Student: The binder covers a patch of loops and strands, rich in nonpolar side chains, on nicotinamidase from Hexamita inflata.

The target sequence is: MKKCLLIIDMQYDFMEGGPLAVAGGLSLIPQIQKIAGDYDNIFSTQDFHPKNHVGFASSHNMTPFTQKDGEMLWPDHCIENTKGAQIVAELDNCIPQNNKYLKGLYKTNGYSIGEHAEFMNMIKQFDQVDICGVAFDYCVKSSAISIVQNVKHTRVLTKLCKSVNPQDNAKIRKELISAGVELID

The starting design, a helical minibinder of 63 residues, is: RGPMEEIRERYPELTEEERAEVDAAALEFFEENVGKKSLGQYFEDLKAELIRVSESLIAKRNQ

Predicted complex (target, then binder):
């Protein structure tokens, strides 16, 4: 069985103190470090947006968290060449440079790594993908649903994820299970 | 549907001027709170603030 760990969006802008902080994000760092040694292959995703990204409220002179054409507009975050876009150092050290995949470039919101054709082709080599990171209800969910199309055992390590809106977790679990994603509690 | 849209649906009776005041309050709330809260807590607190602002505008109109 060829397996890998996929660490979703463990970036400074999504940690406590950042503009899009996910509650409990910092607490995941040592927990993910603890299991990383169990994997021969570790990959990451990260939001990586140009300064004037189409998904930013600032690009439309609108208030952050307003919807435009059915899509939420976000505060500026994970801007290329900023610290906020960097994977937290403790986890960055665990991930080979060629295994770090960028998303949310130019014309996409970047929720799912499924937009990344090279990644989606590369991930087919694995029998199992174990997914952790933030946010359970956004990028983790969306990426897992994309990946399960290409990898038979696509698993979300739920204790190693944190949600923007934990009250939605039951709904998110149902969506993942319906898509064929395994939940490891 | 985000917190701004939820407020618009909850208070359809607000005038365009009153909606602009709610939008201005949301921007001020963002500027005062960015980086200080988790995103989930931010959405809850923003919703509560905008409800308070909207109710105040409606009450002021009825004086």
């Amino acid at each position: 069985m060829k397996k890998c760990l996929l660490i979703i969006d463990m970036q400074y802008d999504f940690m406590e103190g950042g503009p899009l902080a996910v509650a409990g994000g910092l607490s995941l760092i040592p927990q993910i470090q603890k299991i990383a040694g169990d994997y021969d292959n570790i990959f990451s995703t990260q939001d990586f947006h140009p300064k004037n990204h189409v998904g930013f409220a600032s690009s439309h002179n609108m208030t952050p968290f307003t919807q435009k054409d059915g899509e939420m507009l976000w505060p500026d975050h994970c801007i290329e060449n900023t610290k906020g876009a960097q994977i937290v150092a403790e986890l960055d050290n665990c991930i080979p440079q060629n295994n770090k995949y960028l998303k949310g470039l130019y014309k996409t919101n970047g929720y799912s790594i499924g937009e990344h054709a090279e990644f989606m082709n590369m991930i087919k080599q694995f029998d199992q993908v174990d997914i952790c990171g933030v946010a359970f209800d956004y990028c983790v969910k969306s990426s897992a649903i994309s990946i399960v199309q290409n990898v038979k055992h696509t698993r979300v390590l739920t204790k190693l994820c944190k949600s923007v809106n934990p009250q939605d977790n039951a709904k998110i679990r149902k969506e993942l299970i319906s898509a064929g994603v395994e939940l490891i509690d | 549907r985000g917190p701004m849209e939820e407020i618009r649906e909850r208070y359809p009776e607000l005038t365009e001027e009153e909606r602009a005041e709610v939008d201005a309050a949301a921007l001020e709330f963002f500027e005062e709170n960015v980086g200080k809260k988790s995103l989930g807590q931010y959405f809850e607190d923003l919703k509560a603030e905008l409800i308070r602002v909207s109710e105040s505008l409606i009450a002021k109109r009825n004086q």

How is each candidate judged?

Tutor: Against the best design so far, which we call the reference. All structures and outcomes here come from computation, and none from measurement.

Student: What does K37I do, in the loop before the binder's third helix?

Tutor: Computed binding goes down. Lysine and isoleucine both merely graze the target's A21, so the contacts do not explain the drop.

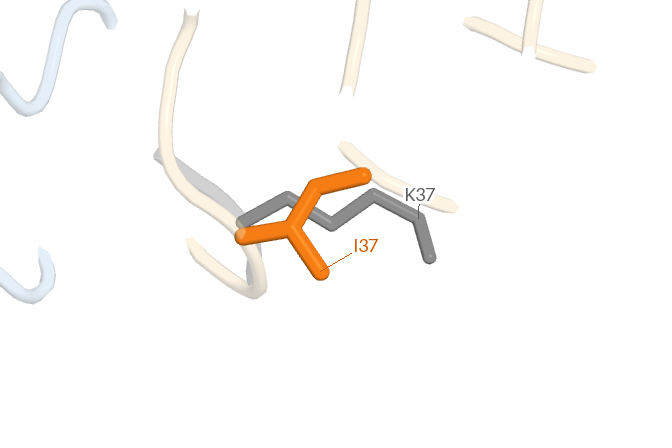
K37I is shown with no target residue near enough to draw; close-ups use gray for the old side chain, orange for the new and blue for the target. These views use one predicted model apiece and draw its polar contacts as dashes; the text goes by what most predictions agree on, which may be fewer bonds.

Student: What about Y42S with F43Y, both in the third helix?

Tutor: Computed binding falls sharply. In the reference, Y42 rests against the target's F65, and F43 against its F65, M72 and V164. The candidate cannot be placed reliably on the target. Losing the ring at 42 or bringing a hydroxyl into nonpolar surroundings at 43 could each be responsible.

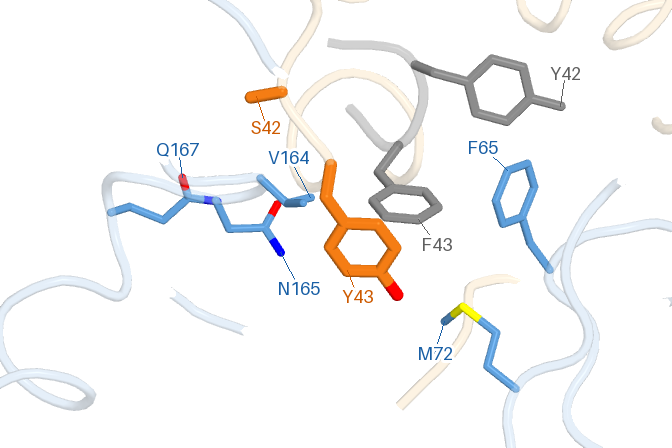
Y42S and F43Y are laid onto the reference pose beside target F65, M72 and V164.

Student: And L39E with F43W, on that same helix?

Tutor: There is a large drop in computed binding. The binder's L39 normally nestles among target L20, F65, W74 and V164, with a backbone hydrogen bond to the backbone of A21. No dependable arrangement emerges for the candidate. Burying a charge at 39 is probably costly, and tryptophan may crowd the space F43 fills, but the effects cannot be separated.

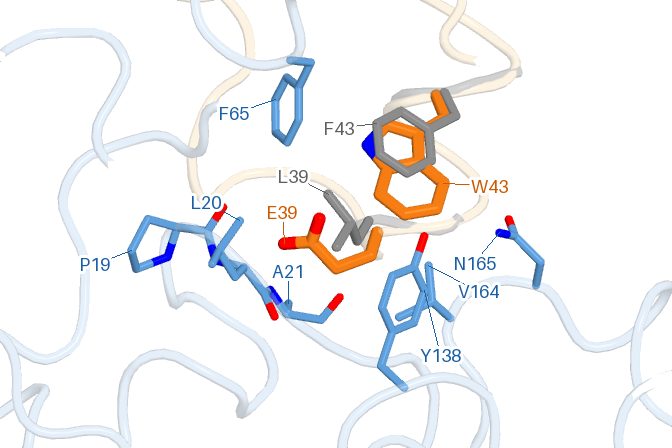
L39E and F43W are overlaid on the reference pose near target L20, A21, F65 and V164.

Student: How does E5K, in the first helix, fare together with Y42F?

Tutor: The pair lowers computed binding. K5 still touches the target's Q67 but lacks the hydrogen bond E5 makes to its backbone, while F42 keeps the contact with target F65. The binder's R1 also comes near the target's K171, a possible repulsion between positive charges. Neither substitution can be singled out.

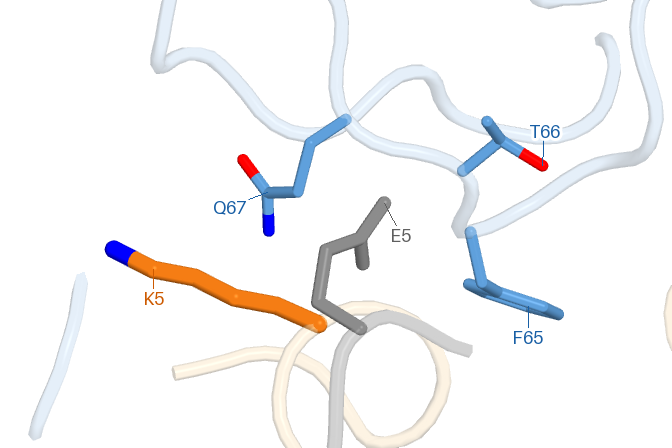
E5K is shown with target F65, T66 and Q67.

Student: What happens with E5Q alone?

Tutor: Computed binding goes up, and this candidate becomes the reference. Q5 lies against the target's Q67 without glutamate's hydrogen bond to the backbone, so that bond appears dispensable. A neutral amide may be easier to shield from water than a charged group.

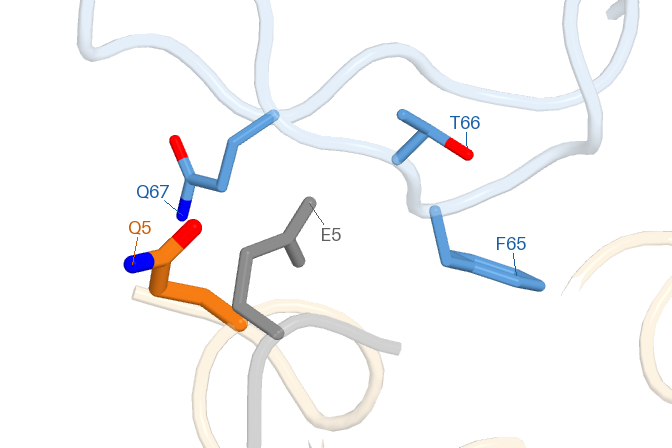
E5Q appears beside target F65, T66 and Q67.

Student: With Q5 in place, what does F43L do?

Tutor: It takes computed binding down. F43 reaches both F65 and V164 on the target, whereas leucine reaches only F65, and the binder's F30 loses its own contact with F65. In this setting, the smaller side chain seems to fill the space less well.

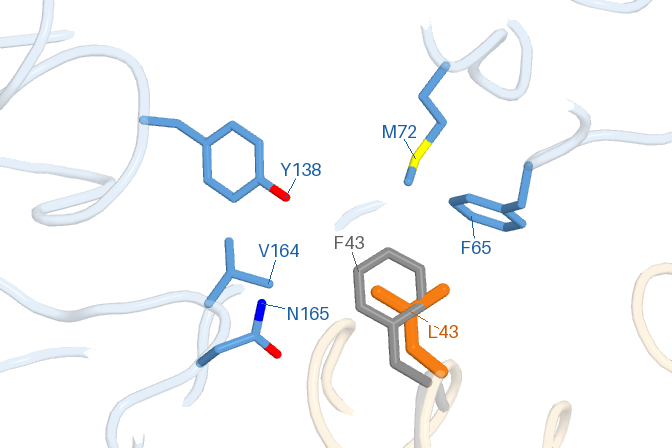
F43L is shown among target F65, M72, Y138, V164 and N165.

Student: And E49K, farther along the third helix?

Tutor: Computed binding is essentially unchanged, so the reference keeps E49. Neither side chain makes a lasting contact with the target, which probably explains why reversing the charge matters so little.

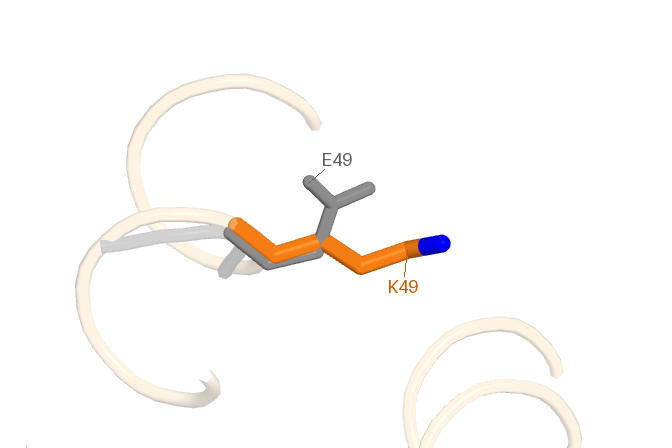
E49K is shown with no target residue close enough to draw.

Student: What does F43Y do by itself?

Tutor: Computed binding drops steeply. Where phenylalanine sits against the target's F65 and V164, tyrosine leaves the binder's placement uncertain. The only addition is a hydroxyl, which may lack room or a hydrogen-bond partner there. This substitution could therefore have been enough to spoil the earlier pair with Y42S.

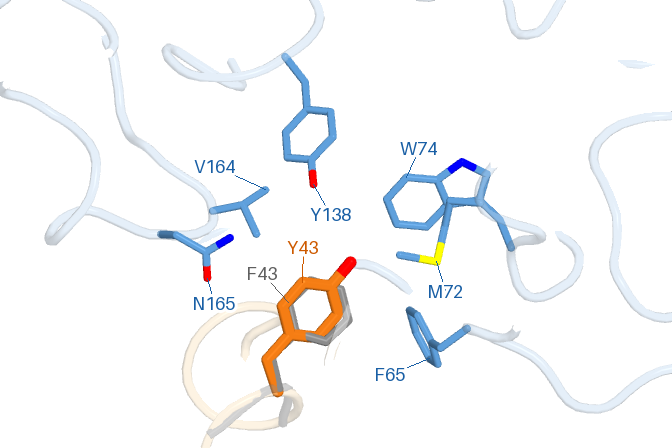
F43Y appears with target F65, M72, W74 and V164.

Student: How about R1Y, at the binder's tip, combined with F43V?

Tutor: Computed binding goes far down. In the reference, R1 only brushes the target's Q67, while F43 is seated on its F65 and V164. The candidate yields no trustworthy complex. Short, branched valine is the likelier cause, as it can hardly fill a ring's space, but R1Y is not tested separately.

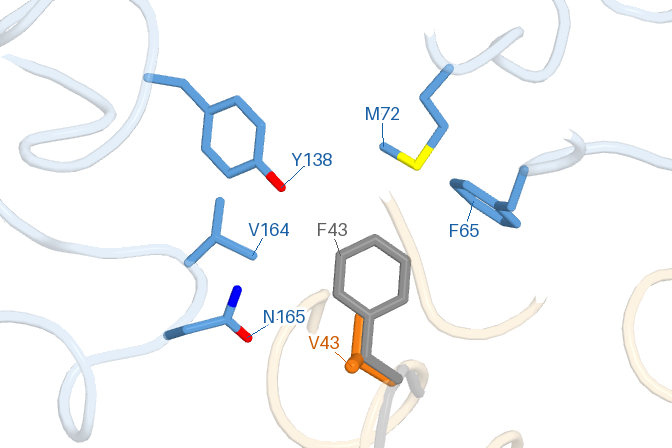
F43V is laid onto the reference pose near target F65, M72 and V164.

Student: What comes of Y42K?

Tutor: A large loss of computed binding. Tyrosine offers a flat ring to the target's F65, and with lysine the prediction settles on no clear position for the binder. A flexible, charged chain is presumably a poor partner for that aromatic surface.

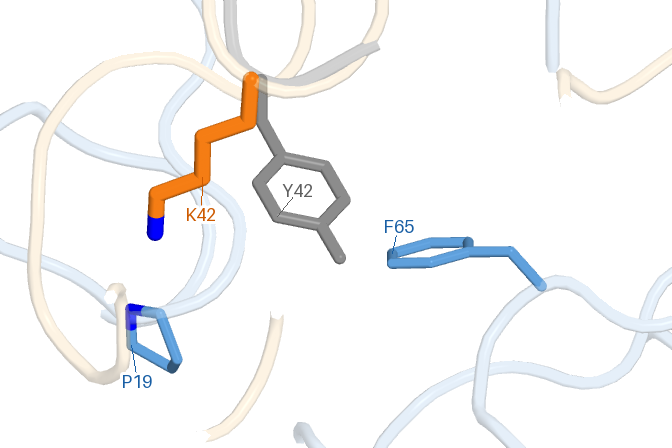
Y42K is overlaid on the reference pose with target P19 and F65.

Student: And of F43R?

Tutor: Computed binding plunges. Phenylalanine's contacts with target F65 and V164 give way to a complex too uncertain to interpret. Arginine would probably have to shed water from its charged group to sit between those nonpolar side chains.

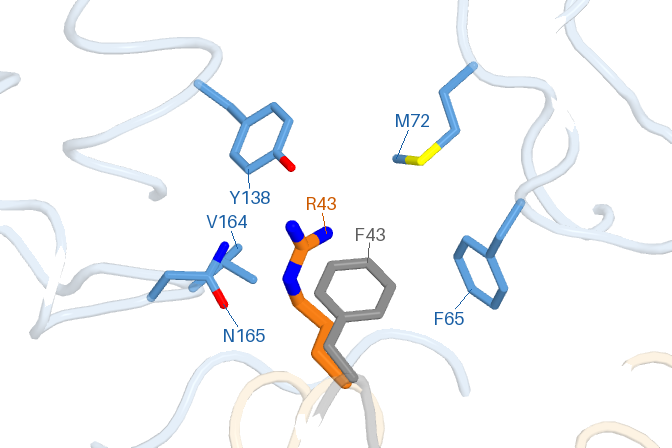
F43R is placed on the reference pose beside target F65, M72 and V164.

Student: What is the result of Y42H?

Tutor: Computed binding rises, and H42 joins Q5 in the reference. Histidine leans on the target's F65 just as tyrosine does, so the contacts alone do not account for the gain. A smaller ring that retains some polarity may suit this spot.

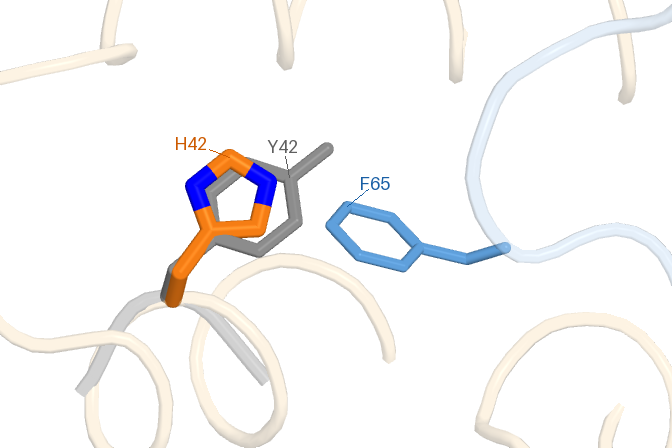
Y42H is shown next to target F65.

Student: Suppose F30Y, in the second helix, comes with H42Y?

Tutor: Then computed binding declines. Y30 keeps phenylalanine's contacts with target P64, F65 and P75, and position 42 still meets F65, although the binder's P3 no longer does. Restoring Y42 undoes a favorable substitution and may be explanation enough, so the effect of F30Y remains unknown.

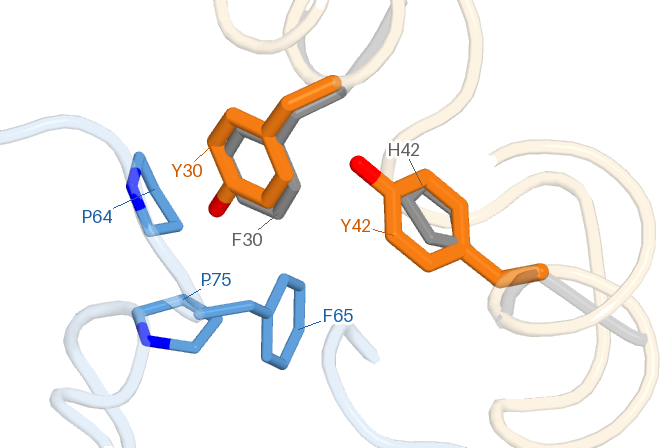
F30Y and H42Y appear with target P64, F65 and P75.

Student: What does L39G do?

Tutor: It sends computed binding down a long way. Glycine removes the side chain that fits among the target's L20, F65, W74 and V164, and the binder has no reliable placement. Glycine could in principle still form the backbone hydrogen bond with target A21, which suggests that leucine's nonpolar bulk matters. It may also loosen the helix.

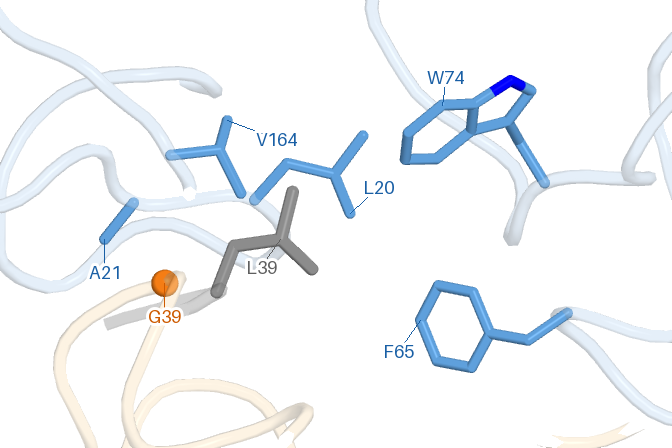
L39G is laid onto the reference pose amid target L20, A21, F65, W74 and V164.

Student: And K37I together with F43L?

Tutor: Computed binding goes up, and both substitutions enter the reference. I37, like lysine, hardly reaches the target's A21. L43 keeps target F65 but gives up M72, W74 and V164, which F43 touches in the preceding reference. Elsewhere, the binder's L27 gains a contact with target T63 and its L46 with F65, while a backbone hydrogen bond between binder D23 and T63 is lost.

Each substitution alone lowers computed binding in an earlier reference carrying Y42. The binder may settle differently now, but whether that depends on the pairing, on H42 or on both is unresolved.

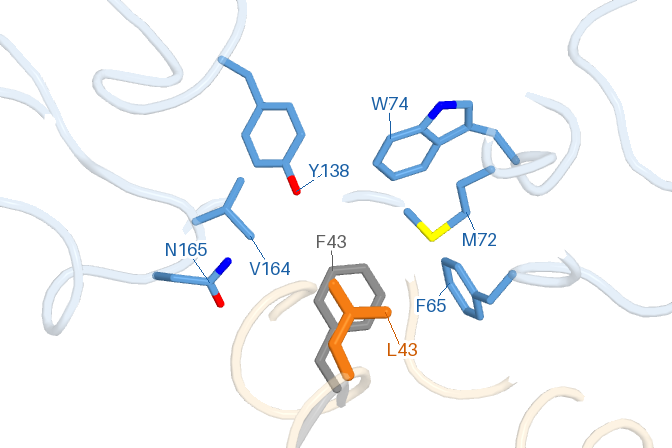
F43L is shown with target F65, M72, W74 and V164.

Student: From there, how does H42F fare?

Tutor: Computed binding falls heavily. Phenylalanine still meets the target's F65, but binder L27 parts from target T63, and binder L46 from F65. The larger, wholly nonpolar ring may shift the binder enough to undo those contacts.

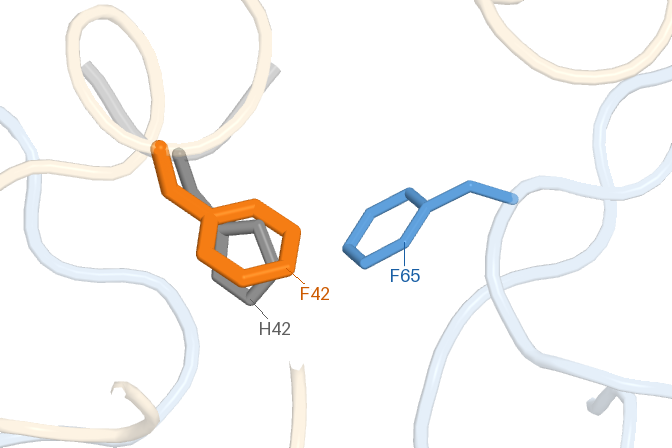
H42F appears beside target F65.

Student: What about G40M, early in the third helix?

Tutor: Computed binding is much lower. Glycine scarcely touches the target's V164 and N165, whereas methionine presses against both, and the binder's L27 loses target T63. The added bulk may act as a wedge, gaining local contact at the expense of the wider fit.

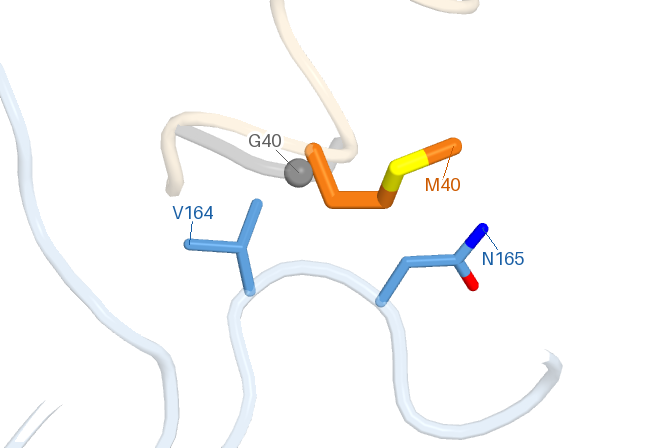
G40M is shown with target V164 and N165.

Student: Which design comes out best overall?

Tutor: The one carrying E5Q, K37I, Y42H and F43L. Its computed binding is far above that of the start, and its interface is predicted with confidence.

Its sequence is: RGPMQEIRERYPELTEEERAEVDAAALEFFEENVGKISLGQHLEDLKAELIRVSESLIAKRNQ

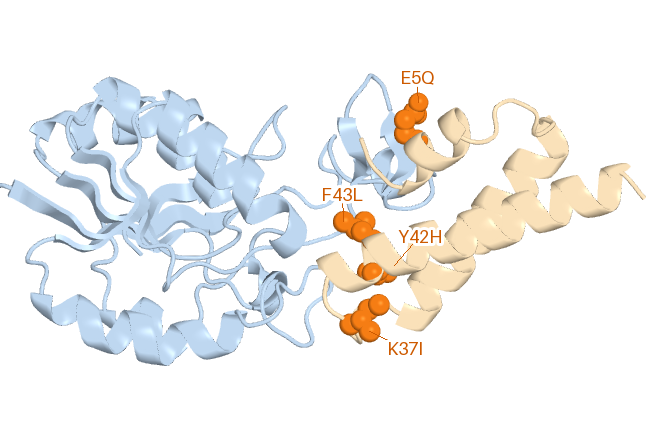
The whole final complex shows the target in pale blue and the binder in pale orange, with side chains that differ from the start as orange spheres.

Student: So what does this target want from a binder?

Tutor: The predictions favor a snug, mostly nonpolar cover around the target's F65, supplied by binder M4, F30, L39, H42, L43 and L46. L39 appears to be an anchor, also reaching target L20, W74 and V164 and pairing its backbone with A21. F30 extends the cover to target P64 and P75. Around this center, binder D23 and L27 meet target T63, V34 meets P19, and S38 meets A23.

At binder position 42, the predictions prefer the compact, polar ring of histidine to tyrosine, phenylalanine or lysine. Position 43 calls for a nonpolar side chain of suitable size: phenylalanine in the earlier setting, or leucine alongside I37 and H42. At position 5, neutral glutamine is favored over glutamate against the target's Q67.

They argue against removing the side chain at 39, adding bulk at 40, and placing lysine at 42 or tyrosine or arginine at 43. They also favor judging each substitution in its setting, since one that lowers computed binding alone can belong to a combination that raises it.